# Side-chain preferences of a minibinder against ADP-ribosylation factor-like protein 6

The target was ADP-ribosylation factor-like protein 6 from Panagrolaimus.

Target sequence: MGSASSSFFQTTEHPIVLLGLDHAGKTTVLYRLKKQKMVLPTPTVGFNCETIKVSHGPARGHTFVLWDVGGQENYRLLWPHYVKTSTALIFILDASDQQKFEEAKVELDTILQSIPNPDKFPLILLANKQDKPEAASLETIINTFTNDLQENFIIKILLCTAVTGEGLENFFPEVLSAIQQSKRANR

Starting minibinder sequence: SARLFSPEEQEKYVKEILEKIEKKGLSKEEKNELYENLIKSVAQYLIQNRKKYSIEEMKEIMERVIRILPEENKEFARREFAKVFQ

Here is the predicted structure of the unmutated complex.
């Protein structure tokens, strides 16, 4: 008979939500994370829900239920529902489209305000399209999106190129780490 | 922290979203698409958490959500919610 301390009876199934403005690369990220392959992406209409069991690395044995929700303006009305049902928010940003940064920041803030108890809620910012020469620097991304959030959120920033998968190698371990950190802060 | 919603809380959150959809000045087709996606998301939430709810609680959530939907969307909701118990 195996017996585990309370620290060993932690949840291994993690609902998480992928949000971001239209064309930020959400669906491409999902495909890369699931099978490490790329099919010509289509914009998400409504939502996709995928279950990914991690078989390798530090997040091995954990299952992530990923909600990929449409980024078109009308579908953003649904974002608060998906955030409220998730243990972490993945916000995907087109780092090469700085003219959209103000809109993206407004939407991120609106989403985060919808969280009933944000105390150390995990926010993972995926700064996508690093293959583009006009991609914003990490410093610019931090200053624009995260400086005003540190007190209430556990924040991780990943720089990535979703079309190649570069920068996504540690996605699940980083998300798991943020979720576990959040649970410790809220016990 | 994804805590379980009581039936009252689920109804409240869905109602808030419905009110926002109604205020946006969207076409009938656009509203219907959003309503259908919201209904599907509630159904998927119940599937994901069905071991954590009693059957009575899940049915109460379903009834409360159906009650506040526009009449034309209620039959769609009944069909989607039936999938929770398959």
């Amino acid at each position: 008979m195996g017996s585990a301390s309370s620290s060993f009876f932690q949840t291994t199934e993690h609902p998480i939500v992928l949000l971001g403005l239209d064309h930020a690369g959400k669906t491409t990220v999902l495909y890369r994370l699931k099978k490490q392959k790329m099919v010509l992406p289509t914009p998400t209409v409504g939502f996709n829900c995928e279950t990914i069991k991690v078989s390798h690395g530090p997040a091995r044995g954990h299952t992530f239920v990923l909600w990929d929700v449409g980024g078109q303006e009308n579908y953003r009305l649904l974002w608060p529902h998906y955030v409220k049902t998730s243990t972490a928010l993945i916000f995907i940003l087109d780092a090469s489209d700085q003219q959209k940064f103000e809109e993206a920041k407004v939407e991120l803030d609106t989403i985060l305000q919808s969280i009933p108890n944000p105390d150390k809620f995990p926010l993972i910012l995926l700064a996508n399209k690093q293959d583009k020469p006009e991609a914003a620097s990490l410093e610019t991304i931090i200053n624009t999106f995260t400086n005003d959030l540190q007190e209430n959120f556990i924040i991780k920033i990943l720089l990535c190129t979703a079309v190649t998968g570069e920068g996504l190698e540690n996605f699940f371990p980083e998300v798991l780490s943020a979720i576990q950190q959040s649970k410790r802060a809220n016990r | 922290s994804a805590r379980l919603f009581s039936p009252e809380e689920q109804e409240k959150y869905v109602k808030e979203i419905l009110e926002k959809i109604e205020k946006k000045g969207l076409s009938k087709e656009e509203k219907n698409e959003l309503y259908e996606n919201l209904i599907k998301s509630v159904a998927q939430y119940l599937i994901q958490n069905r071991k954590k709810y009693s059957i009575e609680e899940m049915k109460e959530i379903m009834e409360r959500v159906i009650r506040i939907l526009p009449e034309e969307n209620k039959e769609f909701a009944r069909r989607e919610f039936a999938k929770v118990f398959q």

Every structure and binding outcome described here was predicted by computation, not measured.

## The two binder helices and their connecting loop

The first design carried E16Q/Q48L. In the starting binder, which served as the parent, E16 on helix 1 grazed target K84, and Q48 on helix 2 lay against target V65. With both mutations, predicted binding came out weaker than for the parent. The binder could not be placed reliably, so neither the lost charge nor the lost amide could be singled out.

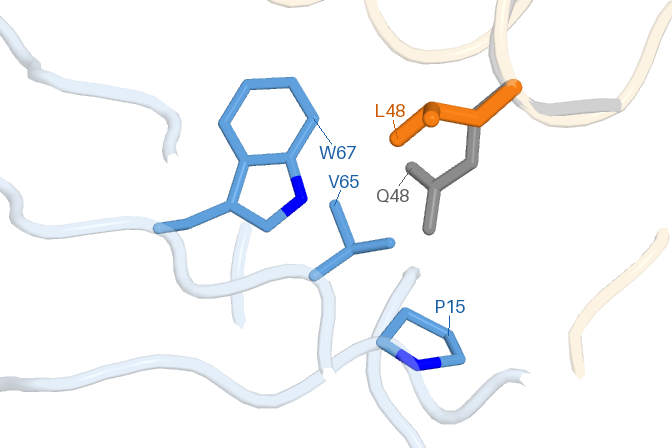
Q48L, laid onto the parent's pose near target P15, V65 and W67, with the old side chain in gray, the new one in orange and target residues in blue. Dashes in these pictures mark polar contacts in a single prediction; the text follows the consensus of the predictions, so the two can differ.

L26N/E33L altered the binder's connecting loop, where L26 touched target N74, and helix 2, where E33 lay against target Y75 and hydrogen-bonded to it. Contact with the target was expected to weaken. The binding geometry was uncertain, and the two mutations could not be separated.

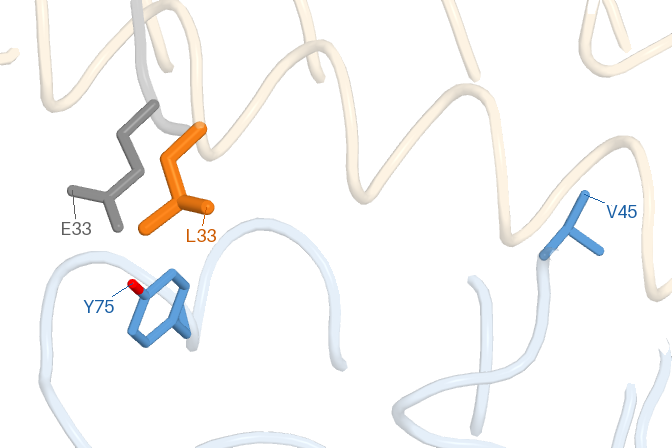
E33L beside target V45 and Y75.

K40R replaced a helix 2 lysine that rested on target F47. Modelled binding stayed about level, and the parent was retained. Arginine made the same contact, probably because both long, cationic side chains can lie along an aromatic ring.

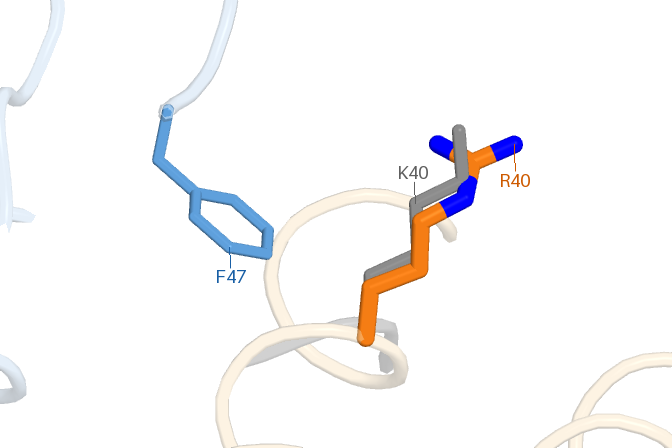
K40R beside target F47.

L26F placed an aromatic ring at the loop position next to target N74. The binder's predicted affinity fell, and no dependable pose emerged. Since phenylalanine is also hydrophobic, the size or shape of leucine may have mattered.

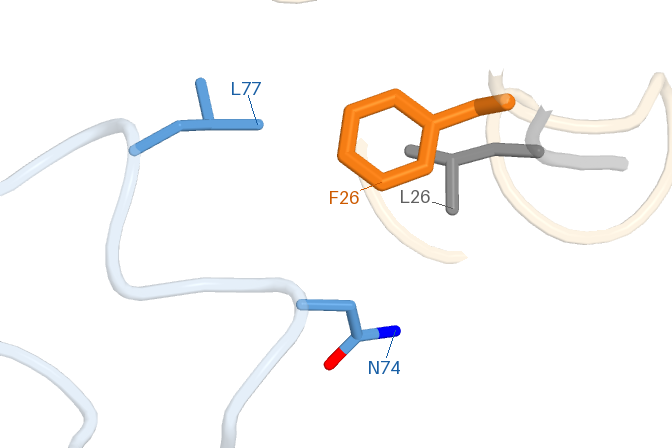
L26F near target N74 and L77.

## The target surface around W67 and H81

Y45Q replaced a helix 2 tyrosine that touched target T85. The modelled complex showed greatly improved binding, and this design became the parent. Q45 lay against target W67, H81 and T85 and hydrogen-bonded to H81 and T85. Binder L38 also reached H81, while binder E33 lost its contacts with Y75. The slimmer glutamine probably fitted where the ring could not, bringing an amide to polar partners.

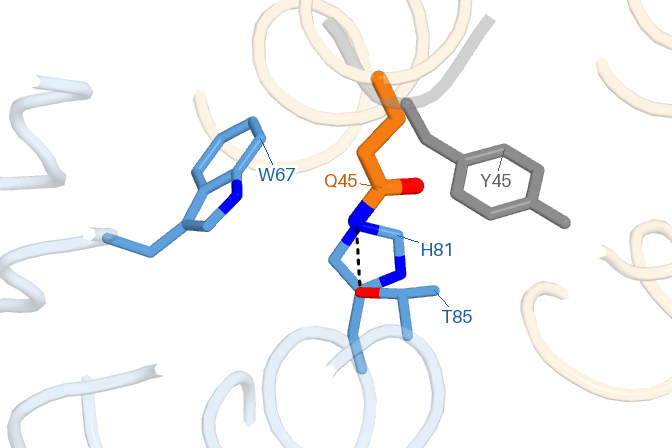
Y45Q among target W67, H81 and T85.

Y13I changed a helix 1 residue that leaned on target K84. The variant was predicted to be affinity-lowering. The binder shifted, and I13 only brushed target H81. A short side chain branched at its β-carbon may have lacked the reach to cover K84.

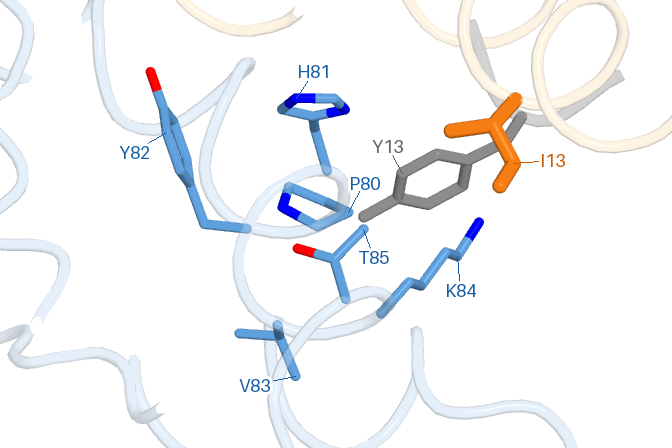
Y13I beside target residues P80 to T85.

Q44D altered a helix 2 glutamine that lay across target F47, C49 and W67. Computed binding came out far weaker than for the parent, with no reliable placement. Aspartate is shorter and charged, and burying it against this largely nonpolar strand surface would probably be costly.

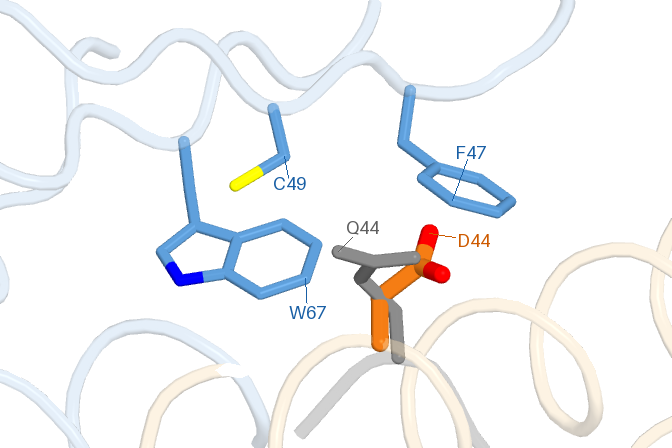
Q44D facing target F47, C49 and W67.

I21N/L38F changed both binder helices: I21 had lightly touched target L77 and L78, and L38 had rested on target H81. Contact with the target was expected to weaken sharply, and the pose was unresolved. Lost hydrophobicity at 21 or crowding at 38 could have been responsible, perhaps by disturbing the binder's own fold.

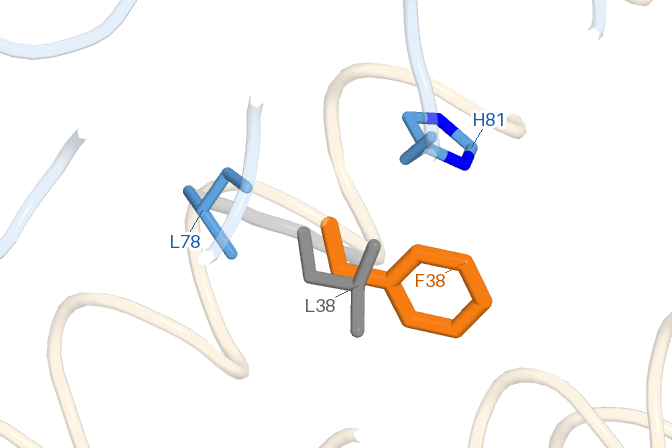
L38F, laid onto the parent's pose near target L78 and H81.

R3K/Q45I combined a mutation in the binder's N-terminal loop, where R3 skimmed target K84, with replacement of the glutamine bonded to target H81 and T85. Predicted binding dropped. K3 behaved like the arginine, and I45 still touched W67, H81 and T85, but the hydrogen bonds disappeared, as did the contact of binder N37 with target Y75. The missing amide was the likelier cause, although this pair did not isolate it.

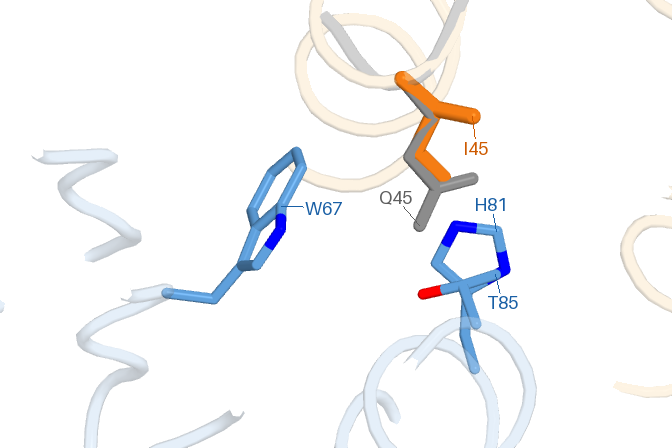
Q45I among target W67, H81 and T85.

Y13L returned to the binder tyrosine lying on target K84. Predicted affinity held roughly steady, and the parent was kept. L13 touched both K84 and H81. An aromatic ring therefore seemed unnecessary, and leucine, which branches farther from the backbone than isoleucine, apparently had enough reach.

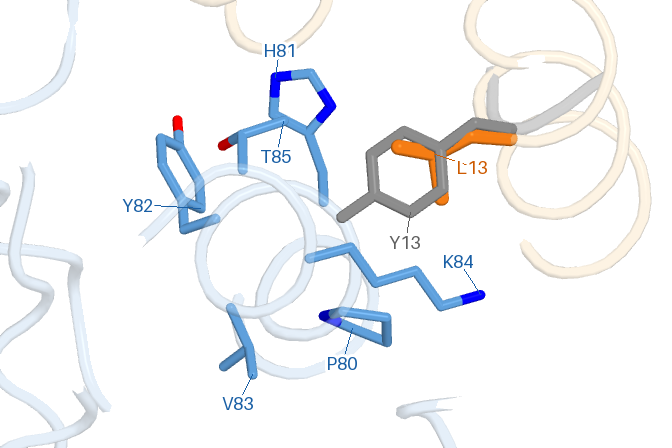
Y13L beside target residues P80 to T85.

E16D shortened a helix 1 glutamate that, in the current parent, formed a salt bridge with target K84. The modelled complex showed impaired binding. D16 made no lasting contact with the target, suggesting that the negative charge helped only when it could reach the lysine.

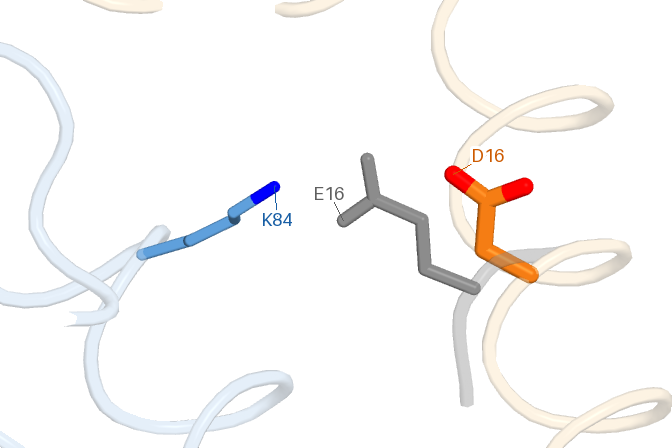
E16D near target K84.

L26H/Q48N replaced binder L26, then in marginal contact with target N74 and L77, and binder Q48, which lay on target C49 and V65. The variant was predicted to be strongly affinity-lowering. Without a trustworthy pose, the cause remained open. Every replacement at either position had accompanied a decline, but only L26 had been mutated alone.

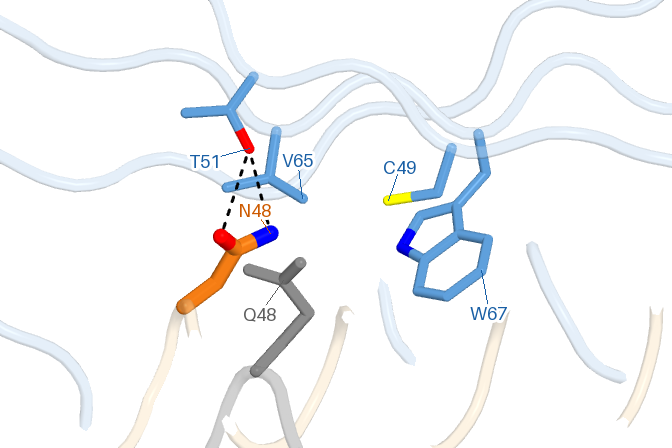
Q48N near target C49, T51, V65 and W67.

Q45M exchanged the binder glutamine contacting target W67, H81 and T85 for a nonpolar side chain of similar length. Computed binding came out weaker than for the parent. M45 touched only T85, and the restored contacts of binder E33 with target Y75 did not compensate. Together with tyrosine and isoleucine, this result suggested that the site favored a slender side chain able to hydrogen-bond.

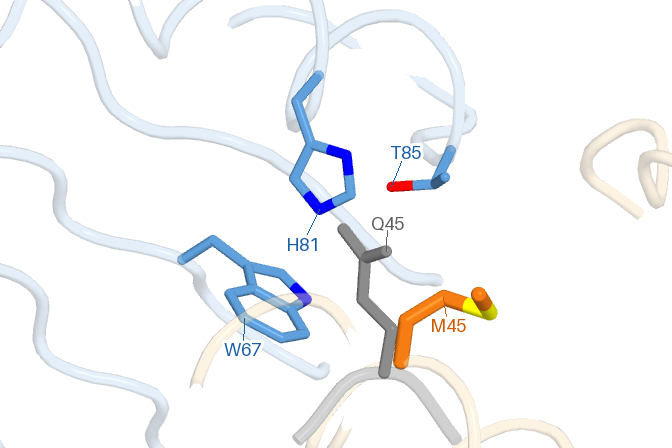
Q45M among target W67, H81 and T85.

## The binder's N-terminal loop and helix 1

S1D/A2L changed the start of the binder, where S1 had no persistent target contact and A2 just reached target T87. Contact with the target was expected to weaken. Neither new residue engaged the target, and so small a change in contacts did not explain the decline.

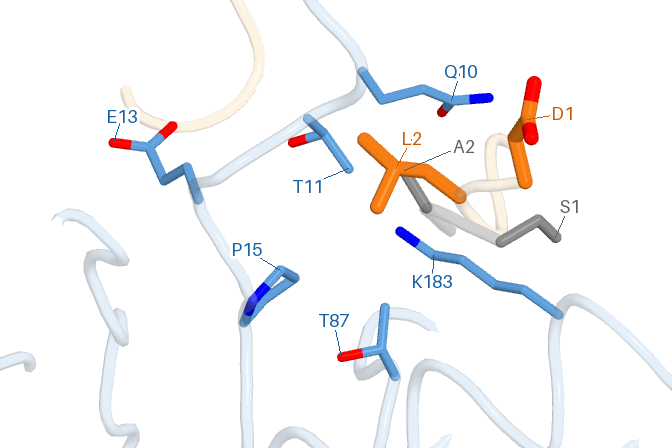
S1D/A2L near target Q10, T11, E13, P15, T87 and K183.

K20R replaced a helix 1 lysine that made no stable contact with the target. Predicted binding rose, and this design became the parent. R20 lay against target L77 and P80, and binder I17 also gained contact with P80. The longer reach and flat guanidinium group of arginine probably let it settle on this helical surface.

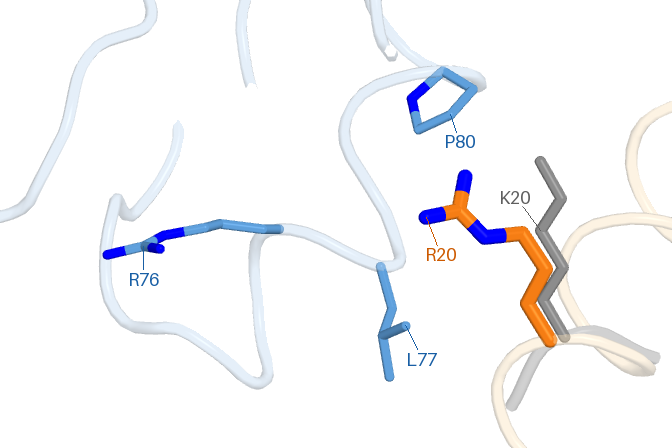
K20R beside target R76, L77 and P80.

A2S/K51I altered binder A2, which rested on target T87, and K51, a helix 2 residue without sustained target contact. Predicted affinity was essentially unchanged, so neither mutation was carried forward. S2 touched target P15 instead, I51 remained unengaged, and binder R20 lost its contact with L77. These peripheral changes may have been minor or may have offset each other.

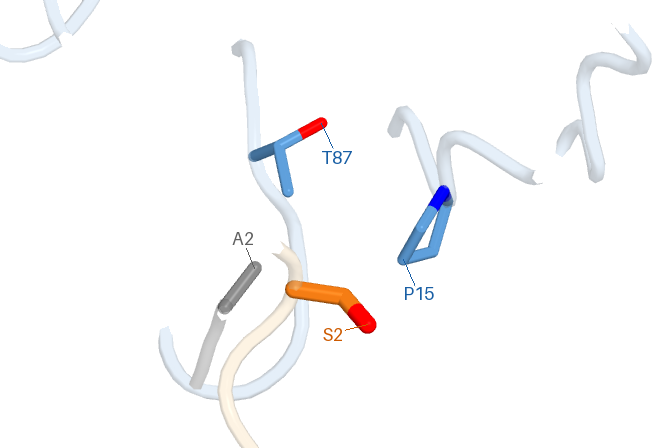
A2S near target P15 and T87.

F5L/I17D replaced binder F5, in the N-terminal loop against target K84 and T85, and binder I17, on helix 1 against target P80 and H81. The modelled complex showed improved binding, and both mutations were kept. L5 retained only T85, while D17 touched H81 and hydrogen-bonded to it. Binder N37 gained a hydrogen bond to target Y82, and binder K52 a salt bridge with target E13. A carboxylate is a plausible partner for histidine, but the gain could not be assigned to either mutation alone.

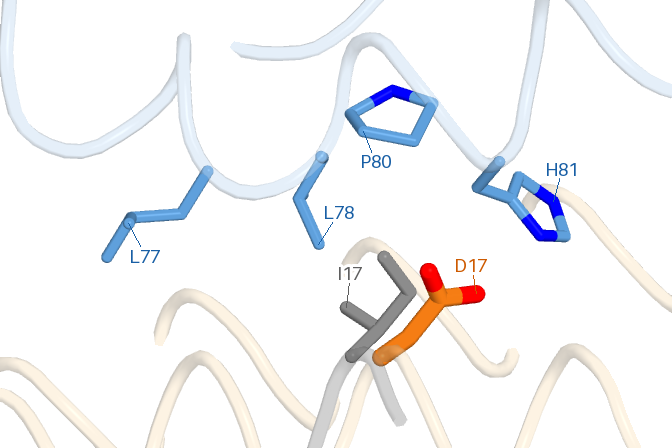
I17D beside target L77, L78, P80 and H81.

## The interface as a whole

The best design overall carried F5L/I17D/K20R/Y45Q. Its predicted binding was far stronger than that of the starting binder, and its interface was modelled with confidence.

Final sequence: SARLLSPEEQEKYVKEDLERIEKKGLSKEEKNELYENLIKSVAQQLIQNRKKYSIEEMKEIMERVIRILPEENKEFARREFAKVFQ

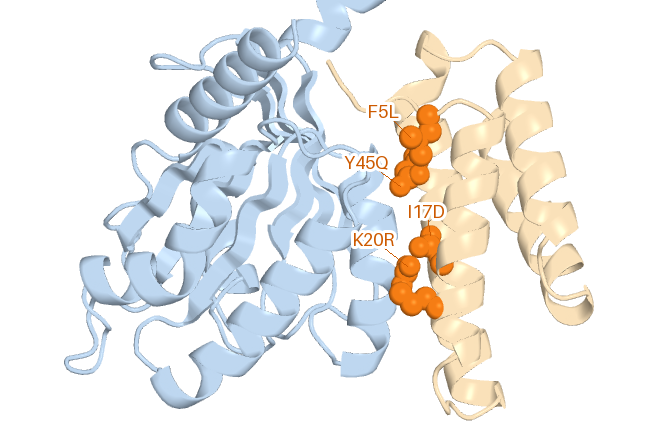
The final complex, with the target in pale blue, the binder in pale orange and the side chains changed by F5L/I17D/K20R/Y45Q as orange spheres.

The predictions favored polar partners around target H81, which hydrogen-bonded to binder D17, S41 and Q45. Glutamine at 45 had the clearest support, outperforming tyrosine and methionine in direct comparisons. On the neighboring target strands, they favored long, neutral side chains, with binder Q44 over F47, C49 and W67 and Q48 over C49 and V65, while either lysine or arginine at 40 suited F47. Binder L34, N37 and L38 covered the target's helical surface from N74 to Y82, although their individual contributions were not tested.

Along helix 1, the models favored reach: tyrosine or leucine at 13 and glutamate at 16 for target K84, and arginine at 20 for target L77 and P80. They argued against aspartate at 44 or 16, isoleucine at 13, nonpolar residues at 45 and replacement of L26. Mutations at binder positions 21, 38 and 48 also appeared unfavorable, though only in combination with others.